# Nanobody substitutions against a dinitrogenase cofactor biosynthesis domain protein

Target, a bacterial dinitrogenase iron-molybdenum cofactor biosynthesis domain-containing protein: MKVILIGEHDKGLGTPFPASTVSGKRRRTIIADVGLNCALGNAFIFVMGGKTHPNDLTSMTAGFDVVVALGAVAENACIEQGISPTRLPHPAVRGQAQLAALRDGLGALAIRQRGGGQ

Starting nanobody, numbered straight along the chain: QVQLVESGGGVVQTGDSLMLSCTVSGHNFSTRDAGWFRQTPRKQREFVAAINSKGNMEIYGNSVKGRFTVSRDNAKNMVYLRMNSLKPEDTAVYFCAVFKGKIGVDLTESDVEYWGQGTQVTVSS

Structure prediction before any mutation:
Amino acid sequence: MKVILIGEHDKGLGTPFPASTVSGKRRRTIIADVGLNCALGNAFIFVMGGKTHPNDLTSMTAGFDVVVALGAVAENACIEQGISPTRLPHPAVRGQAQLAALRDGLGALAIRQRGGGQ
Amino acid sequence: QVQLVESGGGVVQTGDSLMLSCTVSGHNFSTRDAGWFRQTPRKQREFVAAINSKGNMEIYGNSVKGRFTVSRDNAKNMVYLRMNSLKPEDTAVYFCAVFKGKIGVDLTESDVEYWGQGTQVTVSS
């Protein structure tokens, strides 16, 4: 089972979920803790002047079995491009229930990924 | 001819950070997916990290998740590996790689079209 996680944007750092950000740190820690094998992408990239430009999500997500959108912005970007993602909370959320939902959702995917029969 | 040249290897201490660079010459690097593998003497080359041609999708091996970051600069024909929180277990020869096709999860040596010569990284305790 091939999984890709789609975040909102890279804050102009040239990499999805930069390790220097709160969301990047949380995402990397949770994925390592639950053992999920996944690709990481962003719905938007920063361009000159602090504006964002949408990435081609159809091309990016081609060949993945499960597309996960982390937060509403990523989800809406996927839907606008004809992709039906699984929605999980954004990694920068502050509520304990939302953090638990993020961890539980990624954990369930990791279990499904390992539990594919013989 | 396509050539991949790694640099930035060396000897560091546990807990240090190190950045590897790879210069790709000889054709349309900006259209190719690229990444990094590593090898210790008794093992096959282990997948480390990969990044797609546009730089907007990344994949990491299980042993380096949370610690390593792959990136690329298509204007300079370069791919990079930033390694944080280094451990003795990260000691290996690191190889730059250009993939045959689009990257997905579960990447192996068989997905690679071009290899670099490798750069040694040694993490002392």
């Amino acid at each position: 089972m091939k999984v890709i996680l789609i975040g909102e944007h890279d804050k102009g750092l040239g990499t999805p979920f930069p390790a220097s950000t709160v969301s990047g740190k949380r995402r990397r820690t949770i994925i390592a803790d639950v053992g999920l094998n996944c690709a990481l992408g962003n719905a938007f990239i920063f361009v000159m002047g602090g504006k964002t430009h949408p990435n081609d999500l159809t091309s990016m997500t081609a060949g993945f079995d499960v597309v996960v959108a982390l937060g509403a912005v990523a989800e809406n970007a996927c839907i606008e491009q004809g992709i039906s993602p699984t929605r999980l909370p954004h990694p920068a959320v502050r509520g304990q229930a939302q953090l638990a939902a993020l961890r539980d959702g990624l954990g369930a995917l990791a279990i499904r990924q390992r539990g594919g029969g013989q | 001819q396509v050539q991949l040249v790694e640099s930035g290897g060396g000897v560091v201490q546990t807990g240090d950070s190190l950045m590897l660079s790879c210069t790709v010459s000889g054709h349309n690097f900006s259209t190719r997916d690229a990444g990094w593998f590593r090898q210790t003497p008794r093992k096959q080359r282990e997948f480390v990290a990969a990044i797609n041609s546009k730089g907007n999708m990344e994949i990491y091996g299980n042993s380096v998740k949370g610690r390593f970051t792959v990136s690329r600069d298509n204007a300079k024909n370069m791919v990079y590996l930033r390694m944080n929180s280094l451990k003795p277990e990260d000691t290996a020869v690191y190889f730059c790689a250009v993939f045959k096709g689009k990257i997905g999860v579960d990447l192996t040596e068989s997905d690679v079209e071009y290899w670099g010569q490798g750069t040694q990284v040694t993490v002392s305790s």

The structures and the effects on binding described here are all computed, plausible estimates from a prediction model; none was measured.

## N56I, I59L and V105T

This mutant changed three binder residues. In CDR2, N56 hydrogen-bonded to target N55 and packed on N55 and M60, while I59 packed on target A39. In CDR3, V105 packed on target K2, N37 and C38. Where N56I, I59L and V105T were made together, this binder's predicted affinity slipped, and the starting design stayed the running best. The model gave no trustworthy placement for the new side chains. Isoleucine cannot replace asparagine's side-chain hydrogen bond, which may have contributed, but the three effects cannot be separated.

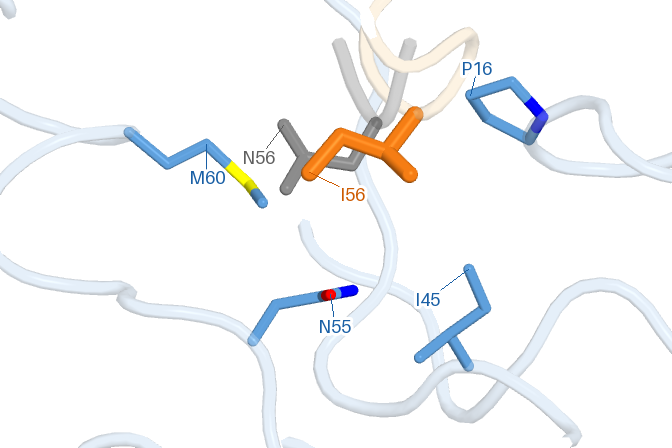
Close-up of N56I with target residues P16, I45, N55 and M60; the old side chain is gray, the new one orange and the target blue. Each close-up shows one of several predicted models, with close polar atoms joined by dashes; the description keeps to bonds found in a majority of the models.

## V105T

Here V105T was made alone on the starting design, at the CDR3 position packing on target K2, N37 and C38. Variant V105T on the binder; predicted affinity increased relative to the running best, so T105 was carried forward. The new threonine still packed on target N37 and C38 but no longer on K2. Threonine is close to valine in size and more polar, which may suit a spot beside the polar N37, although the contact list alone, being shorter, does not explain the gain.

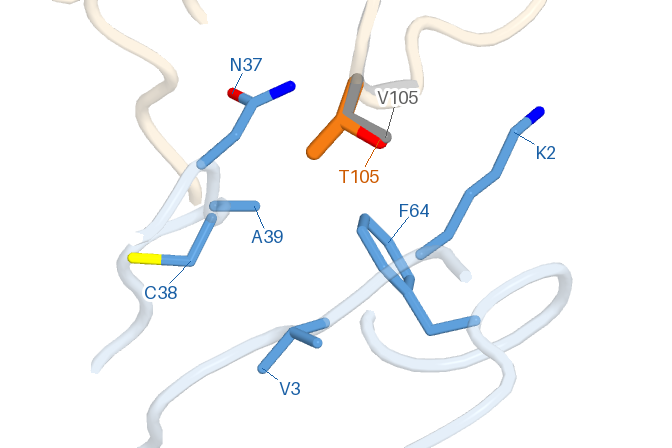
Close-up of V105T with target residues K2, V3, N37, C38, A39 and F64.

## D106E

D106, next along CDR3, hydrogen-bonded to target N37. The substitution to glutamate kept the negative charge and lengthened the side chain. With D106E, the binder was predicted to rank far below the running best, which was left unchanged. No dependable position for E106 emerged. Since charge was the same, the likely problem was size: the longer side chain may not have fitted where aspartate reached N37.

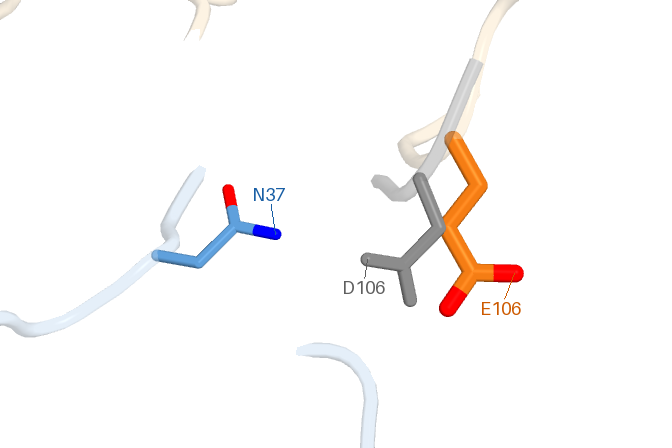
Close-up of D106E with target residue N37.

## R32K, F99G and T105V

Two of these binder residues, R32 in CDR1 and F99 in CDR3, had no steady contact with the target. The third, T105, packed on target N37 and C38, and T105V restored the starting valine. It would seem that R32K, F99G and T105V together left predicted affinity for the target much lower, and the running best stood. The interface was not modelled with confidence. Glycine is far smaller and more flexible than phenylalanine, so F99G may have disturbed the CDR3 loop from within, but this mutant does not isolate it.

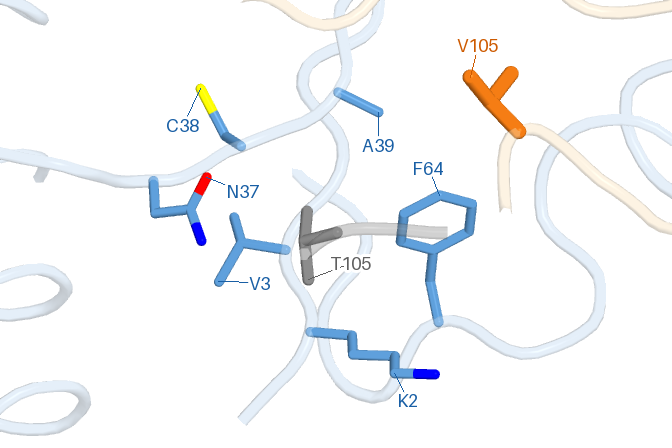
Close-up of T105V, laid onto the earlier design's pose, with target residues K2, V3, N37, C38, A39 and F64.

## G104T, T105V and D106N

Three neighbors in CDR3 changed at once. G104 made only light contact with target F64, T105 packed on target N37 and C38, and D106 hydrogen-bonded to N37. Where G104T, T105V and D106N were made, this binder's predicted affinity climbed, and all three were carried forward. T104 lightly touched target K2, G63 and F64; V105 packed on K2, N37 and C38; N106 kept the hydrogen bond to N37. Binder K65, in the framework, also came to pack on target A32. Asparagine is about the size of aspartate without its charge, which may explain why the N37 bond survived. The gain belongs to the set, not to any one member.

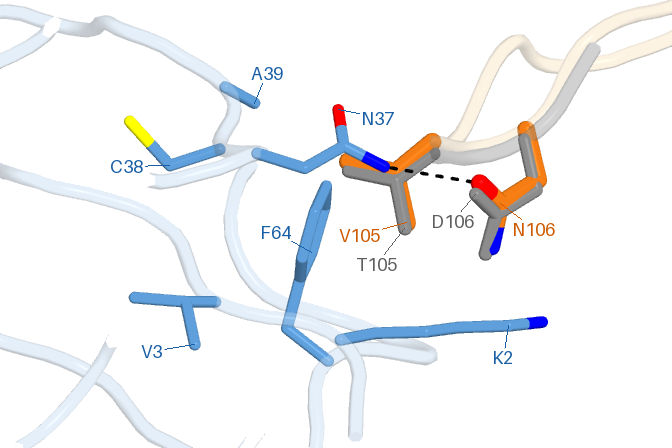
Close-up of T105V and D106N with target residues K2, V3, N37, C38, A39 and F64.

## E58I, K102F and T104A

In the running best, E58 in CDR2 paired backbone to backbone with target L40. K102 in CDR3 hydrogen-bonded to the backbone of target S59, and T104 lightly touched K2, G63 and F64. Variant E58I, K102F and T104A on the binder; predicted affinity decreased greatly relative to the running best, which was kept. The new side chains could not be placed reliably. Phenylalanine cannot make lysine's hydrogen bond to S59, a plausible part of the loss, though the other two substitutions may have shared in it.

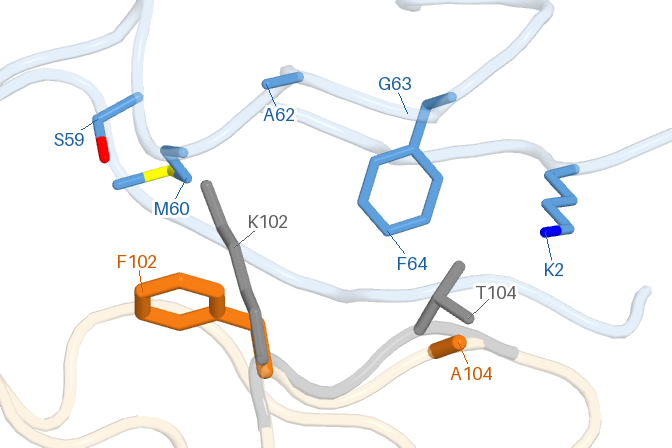
Close-up of K102F and T104A, laid onto the earlier design's pose, with target residues K2, S59, M60, A62, G63 and F64.

## I59L, T104N and N106K

This mutant joined one CDR2 substitution to two in CDR3. I59 packed on target A39, T104 lightly touched K2, G63 and F64, and N106 hydrogen-bonded to N37. With I59L, T104N and N106K, the binder was expected to rank far below the running best, so none was kept. No reliable contacts could be read from the model. Lysine is longer than asparagine and positively charged, so N106K may have upset the contact with N37; the combination leaves that unproven.

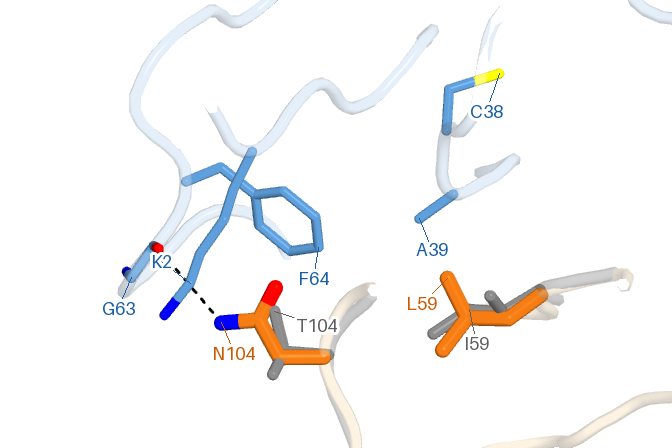
Close-up of T104N and I59L with target residues K2, C38, A39, G63 and F64.

## M57I, K102H and V105L

M57 in CDR2 packed on target I4, A39, M60 and F64. In CDR3, K102 hydrogen-bonded to the backbone of S59, and V105 packed on K2, N37 and C38. It would seem that M57I, K102H and V105L left predicted affinity for the target lower, and the running best did not change. I57 packed only on target M60, and H102 had no steady target contact. L105 kept its predecessor's contacts and added A39 and F64. The shorter isoleucine probably could not cover methionine's greasy patch, and the extra leucine packing did not make up for the combined losses.

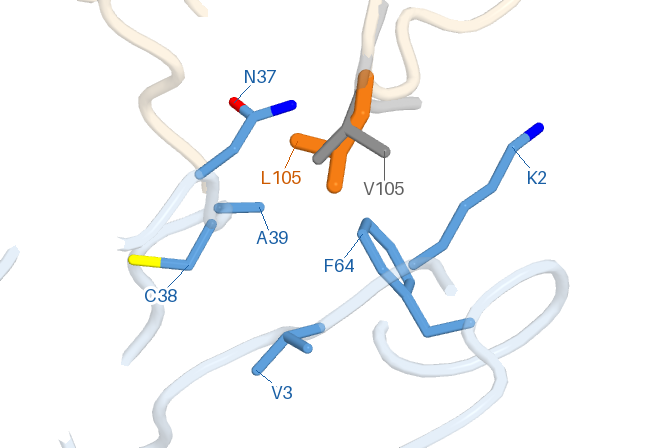
Close-up of V105L with target residues K2, V3, N37, C38, A39 and F64.

## N56W

N56, in CDR2, hydrogen-bonded to target N55 and packed on N55 and M60. The substitution put a large aromatic side chain there. Where N56W was made, this binder's predicted affinity slipped by a wide margin, and N56 was retained. W56 packed on target N55, D56 and M60, but the hydrogen bond to N55 was gone. Tryptophan's bulk and mostly nonpolar surface probably suited this polar edge poorly, even with one more residue in contact.

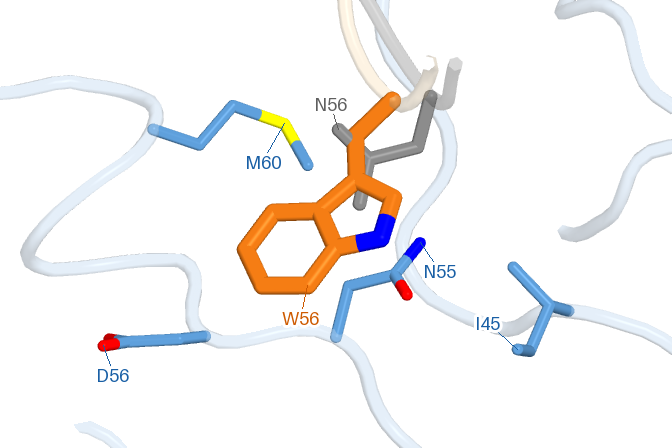
Close-up of N56W with target residues I45, N55, D56 and M60.

## G55V

Binder G55, just before N56 in CDR2, made only slight contact with target P16. Variant G55V on the binder; predicted affinity matched to the running best, and the substitution was not carried forward. V55's backbone hydrogen-bonded to target N55, and the residue packed on N55 and M60. Binder N56 meanwhile lost its own hydrogen bond to N55 and its packing on both residues, while binder T69 gained packing on target T15. One residue apparently took over its neighbor's role, which would fit a level result.

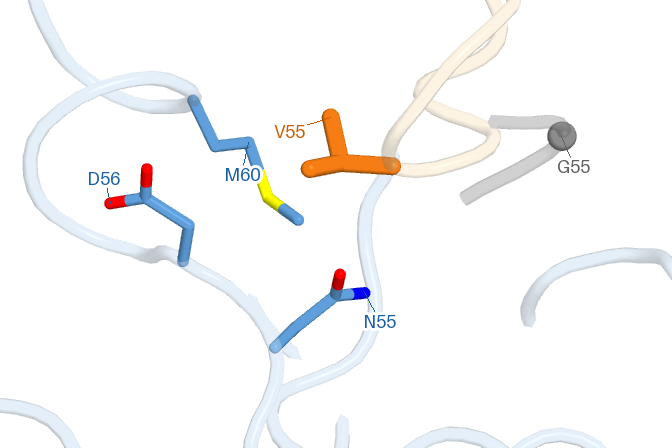
Close-up of G55V, with the old binder laid onto the new pose, and target residues N55, D56 and M60.

## M57E

M57 packed on target I4, A39, M60 and F64, a largely nonpolar patch. The substitution placed a negatively charged glutamate there. With M57E, the binder likely ranked far below the running best by the model's estimate, and M57 stayed. E57 had no dependable modelled position. A charge facing a greasy patch is a reasonable explanation, since none of those four target side chains could balance it.

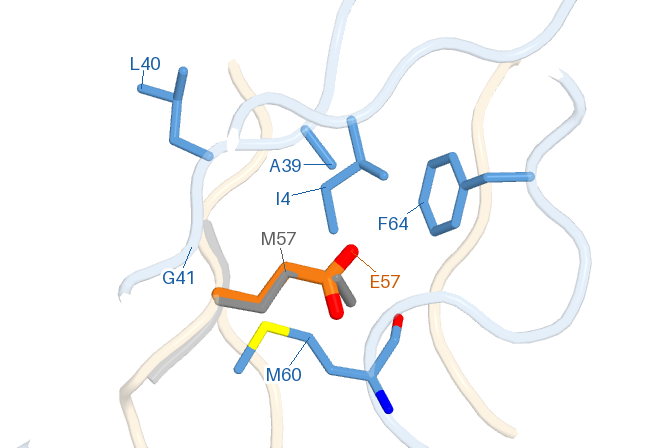
Close-up of M57E, laid onto the earlier design's pose, with target residues I4, A39, L40, G41, M60 and F64.

## V105Q

V105 packed on target K2, N37 and C38. Glutamine brought a longer, polar side chain to the same CDR3 position. It would seem that V105Q left predicted affinity for the target lower, so V105 remained. Q105 hydrogen-bonded to the backbone of target M1 and V3 and packed on K2 and N37, but contact with C38 was lost. Binder T104 gained packing on K2 and F64. Glutamine's extra length may have cost the close fit beside C38, and the new hydrogen bonds did not compensate in the prediction.

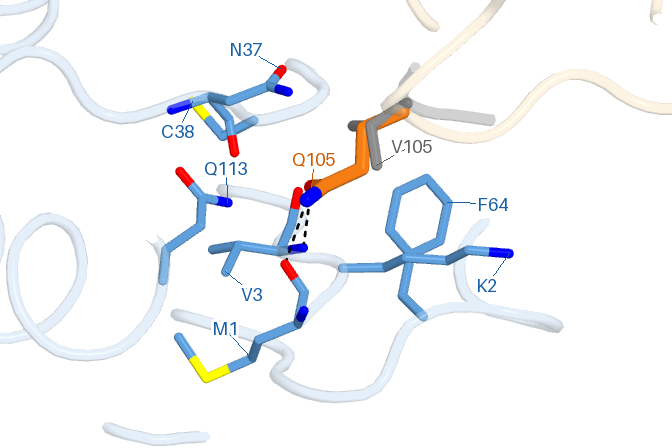
Close-up of V105Q with target residues M1, K2, V3, N37, C38, F64 and Q113.

## K102L

K102 hydrogen-bonded through its side chain to the backbone of target S59. Leucine is nonpolar and cannot form that bond. Where K102L was made, this binder's predicted affinity slipped, and K102 was kept. L102 packed on target G63 and F64 instead, and the binder settled in a different pose. Losing the polar contact with S59 probably mattered, though the shifted pose makes a residue-by-residue account uncertain.

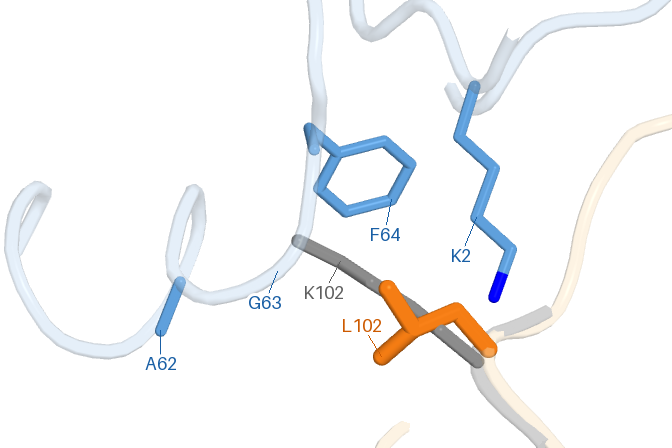
Close-up of K102L, with the old binder laid onto the new pose, and target residues K2, A62, G63 and F64.

## V105T beside T104 and N106

The running best now had T104 and N106 on either side of V105, which packed on target K2, N37 and C38. This mutant changed V105 alone. Variant V105T on the binder; predicted affinity increased relative to the running best, and T105 was carried forward. T105 packed on target N37 and C38. Its neighbor T104 now hydrogen-bonded to K2 and packed firmly on K2 and F64, while binder M57 lost its contact with I4. The firmer hold of T104 offers a likely reason for the gain.

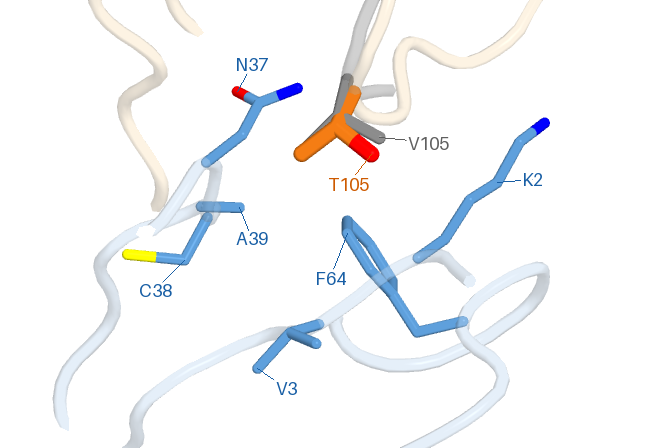
Close-up of V105T with target residues K2, V3, N37, C38, A39 and F64.

## T104D

T104 hydrogen-bonded to target K2 and packed on K2, G63 and F64. Aspartate offered a negative charge to the positive K2. With T104D, the binder was predicted to rank far below the running best, so T104 stayed. D104 did form a salt bridge with K2 and packed on it, but contact with G63 and F64 disappeared; binder M57 regained I4. A charged group is a poor partner for nonpolar F64, which may have outweighed the attraction to K2.

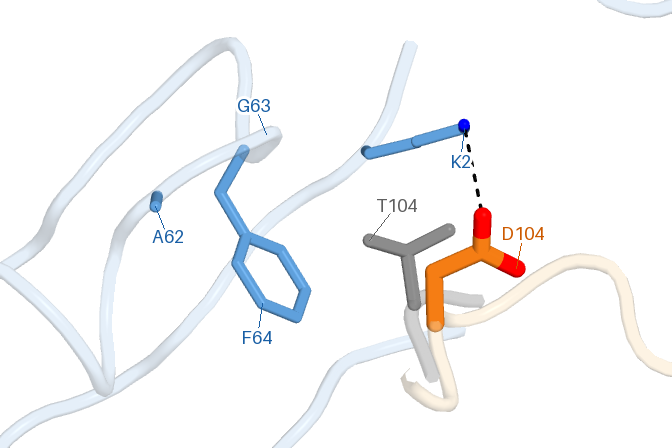
Close-up of T104D with target residues K2, A62, G63 and F64.

## F99G, K102P and T105V

F99 had no steady target contact, K102 hydrogen-bonded to the backbone of S59, and T105 packed on target N37 and C38. All three lie in CDR3. It would seem that F99G, K102P and T105V left predicted affinity for the target much lower, and the running best was unchanged. The new contacts could not be modelled with confidence. Proline lacks lysine's hydrogen-bonding side chain, so the S59 contact was probably lost, but the shares of the three cannot be told apart.

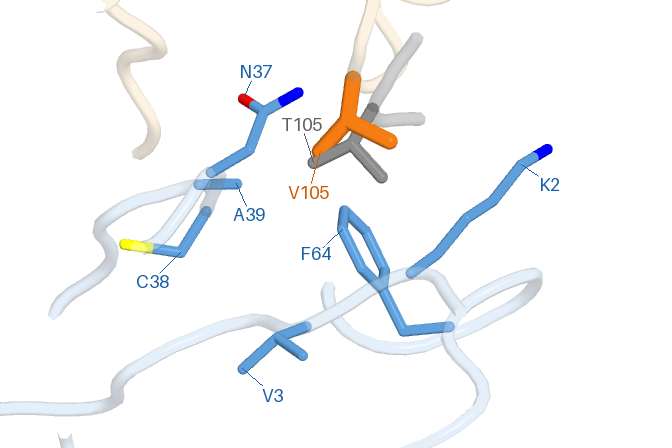
Close-up of T105V with target residues K2, V3, N37, C38, A39 and F64.

## E58D

E58 paired backbone to backbone with target L40. Aspartate kept the charge on a shorter side chain. Where E58D was made, this binder's predicted affinity slipped, and E58 was retained. D58 kept the L40 pairing, formed a salt bridge with target R28, hydrogen-bonded to T15 and packed on P16. Binder N56 also gained a backbone pairing with N42. These added contacts do not explain the poorer result.

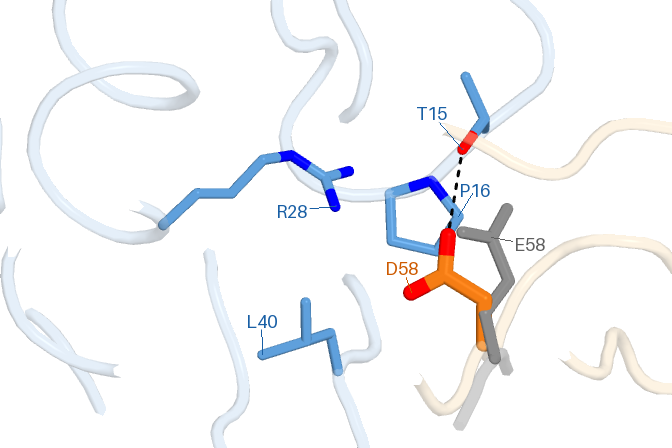
Close-up of E58D with target residues T15, P16, R28 and L40.

## T104K

T104 hydrogen-bonded to target K2 and packed on K2, G63 and F64. Lysine brought a long, positively charged side chain. Variant T104K on the binder; predicted affinity decreased greatly relative to the running best, and T104 was kept. K104 packed on K2 and G63, without the hydrogen bond or the F64 contact, while binder M57 regained I4. Two positive charges side by side would be expected to repel.

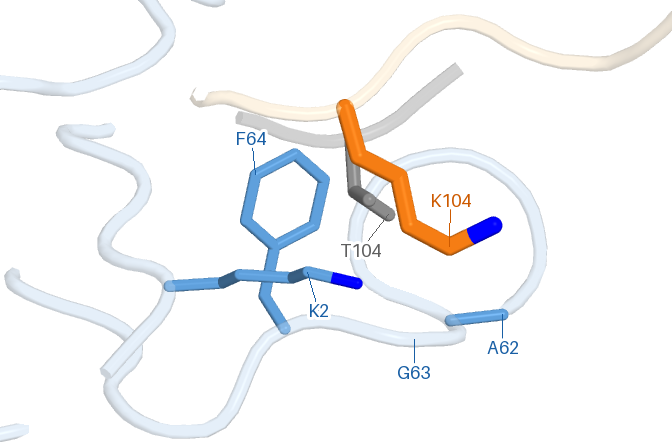
Close-up of T104K with target residues K2, A62, G63 and F64.

## The best design

The overall best was the mutant carrying G104T, V105T and D106N relative to the start. Its predicted affinity was far higher than the starting design's, and its interface was modelled with confidence.

Final nanobody: QVQLVESGGGVVQTGDSLMLSCTVSGHNFSTRDAGWFRQTPRKQREFVAAINSKGNMEIYGNSVKGRFTVSRDNAKNMVYLRMNSLKPEDTAVYFCAVFKGKITTNLTESDVEYWGQGTQVTVSS

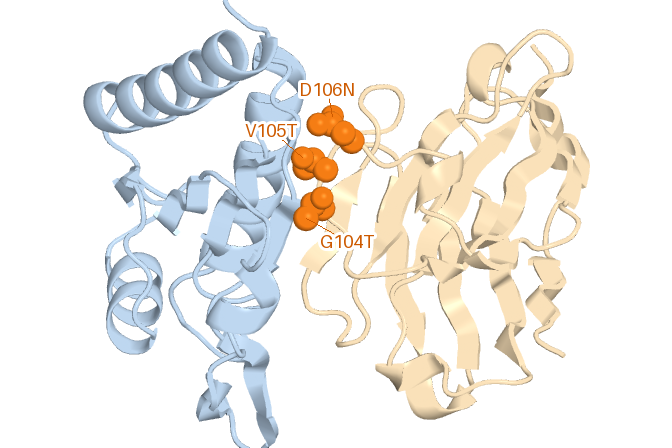
The whole final complex, with the target pale blue, the binder pale orange and the side chains that differ from the start as orange spheres.

## What this target wants from a binder

The predictions favor a compact, mostly uncharged stretch at CDR3 positions 104 to 106. Position 105 wants a small side chain that can sit against target N37 and C38. Threonine did better than valine in both direct comparisons, and the longer glutamine did worse. Leucine was tried only in company, so its verdict is less certain.

At position 104, threonine reached both K2 and F64. Aspartate and lysine each lost F64, and both fared much worse, so charge of either sign is best avoided there. At position 106, a short side chain able to hydrogen-bond to N37 is favored. Aspartate and asparagine both kept that bond, while glutamate did badly; asparagine's own advantage was never isolated. K102 is worth keeping for its bond to the backbone of S59, since leucine lost it and ranked lower.

In CDR2, M57 covers a greasy patch around A39, M60 and F64 and should stay nonpolar; glutamate was strongly disfavored. N56 suits the polar edge at target N55, where tryptophan was too much. E58 is best left alone, although the contacts do not show why aspartate was worse. I59, against A39, changed only within losing combinations, so the case for keeping it is weaker. Binder G55 tolerated valine without benefit.

Framework residues Y60, which packs on L40, and K65, which packs on I31 and bonds to the backbone of L36, also support the modelled interface but were never varied. F99 touches nothing on the target steadily, yet both mutants with glycine there ranked far lower. Other substitutions accompanied it each time, so keeping F99 is a precaution rather than a proven need.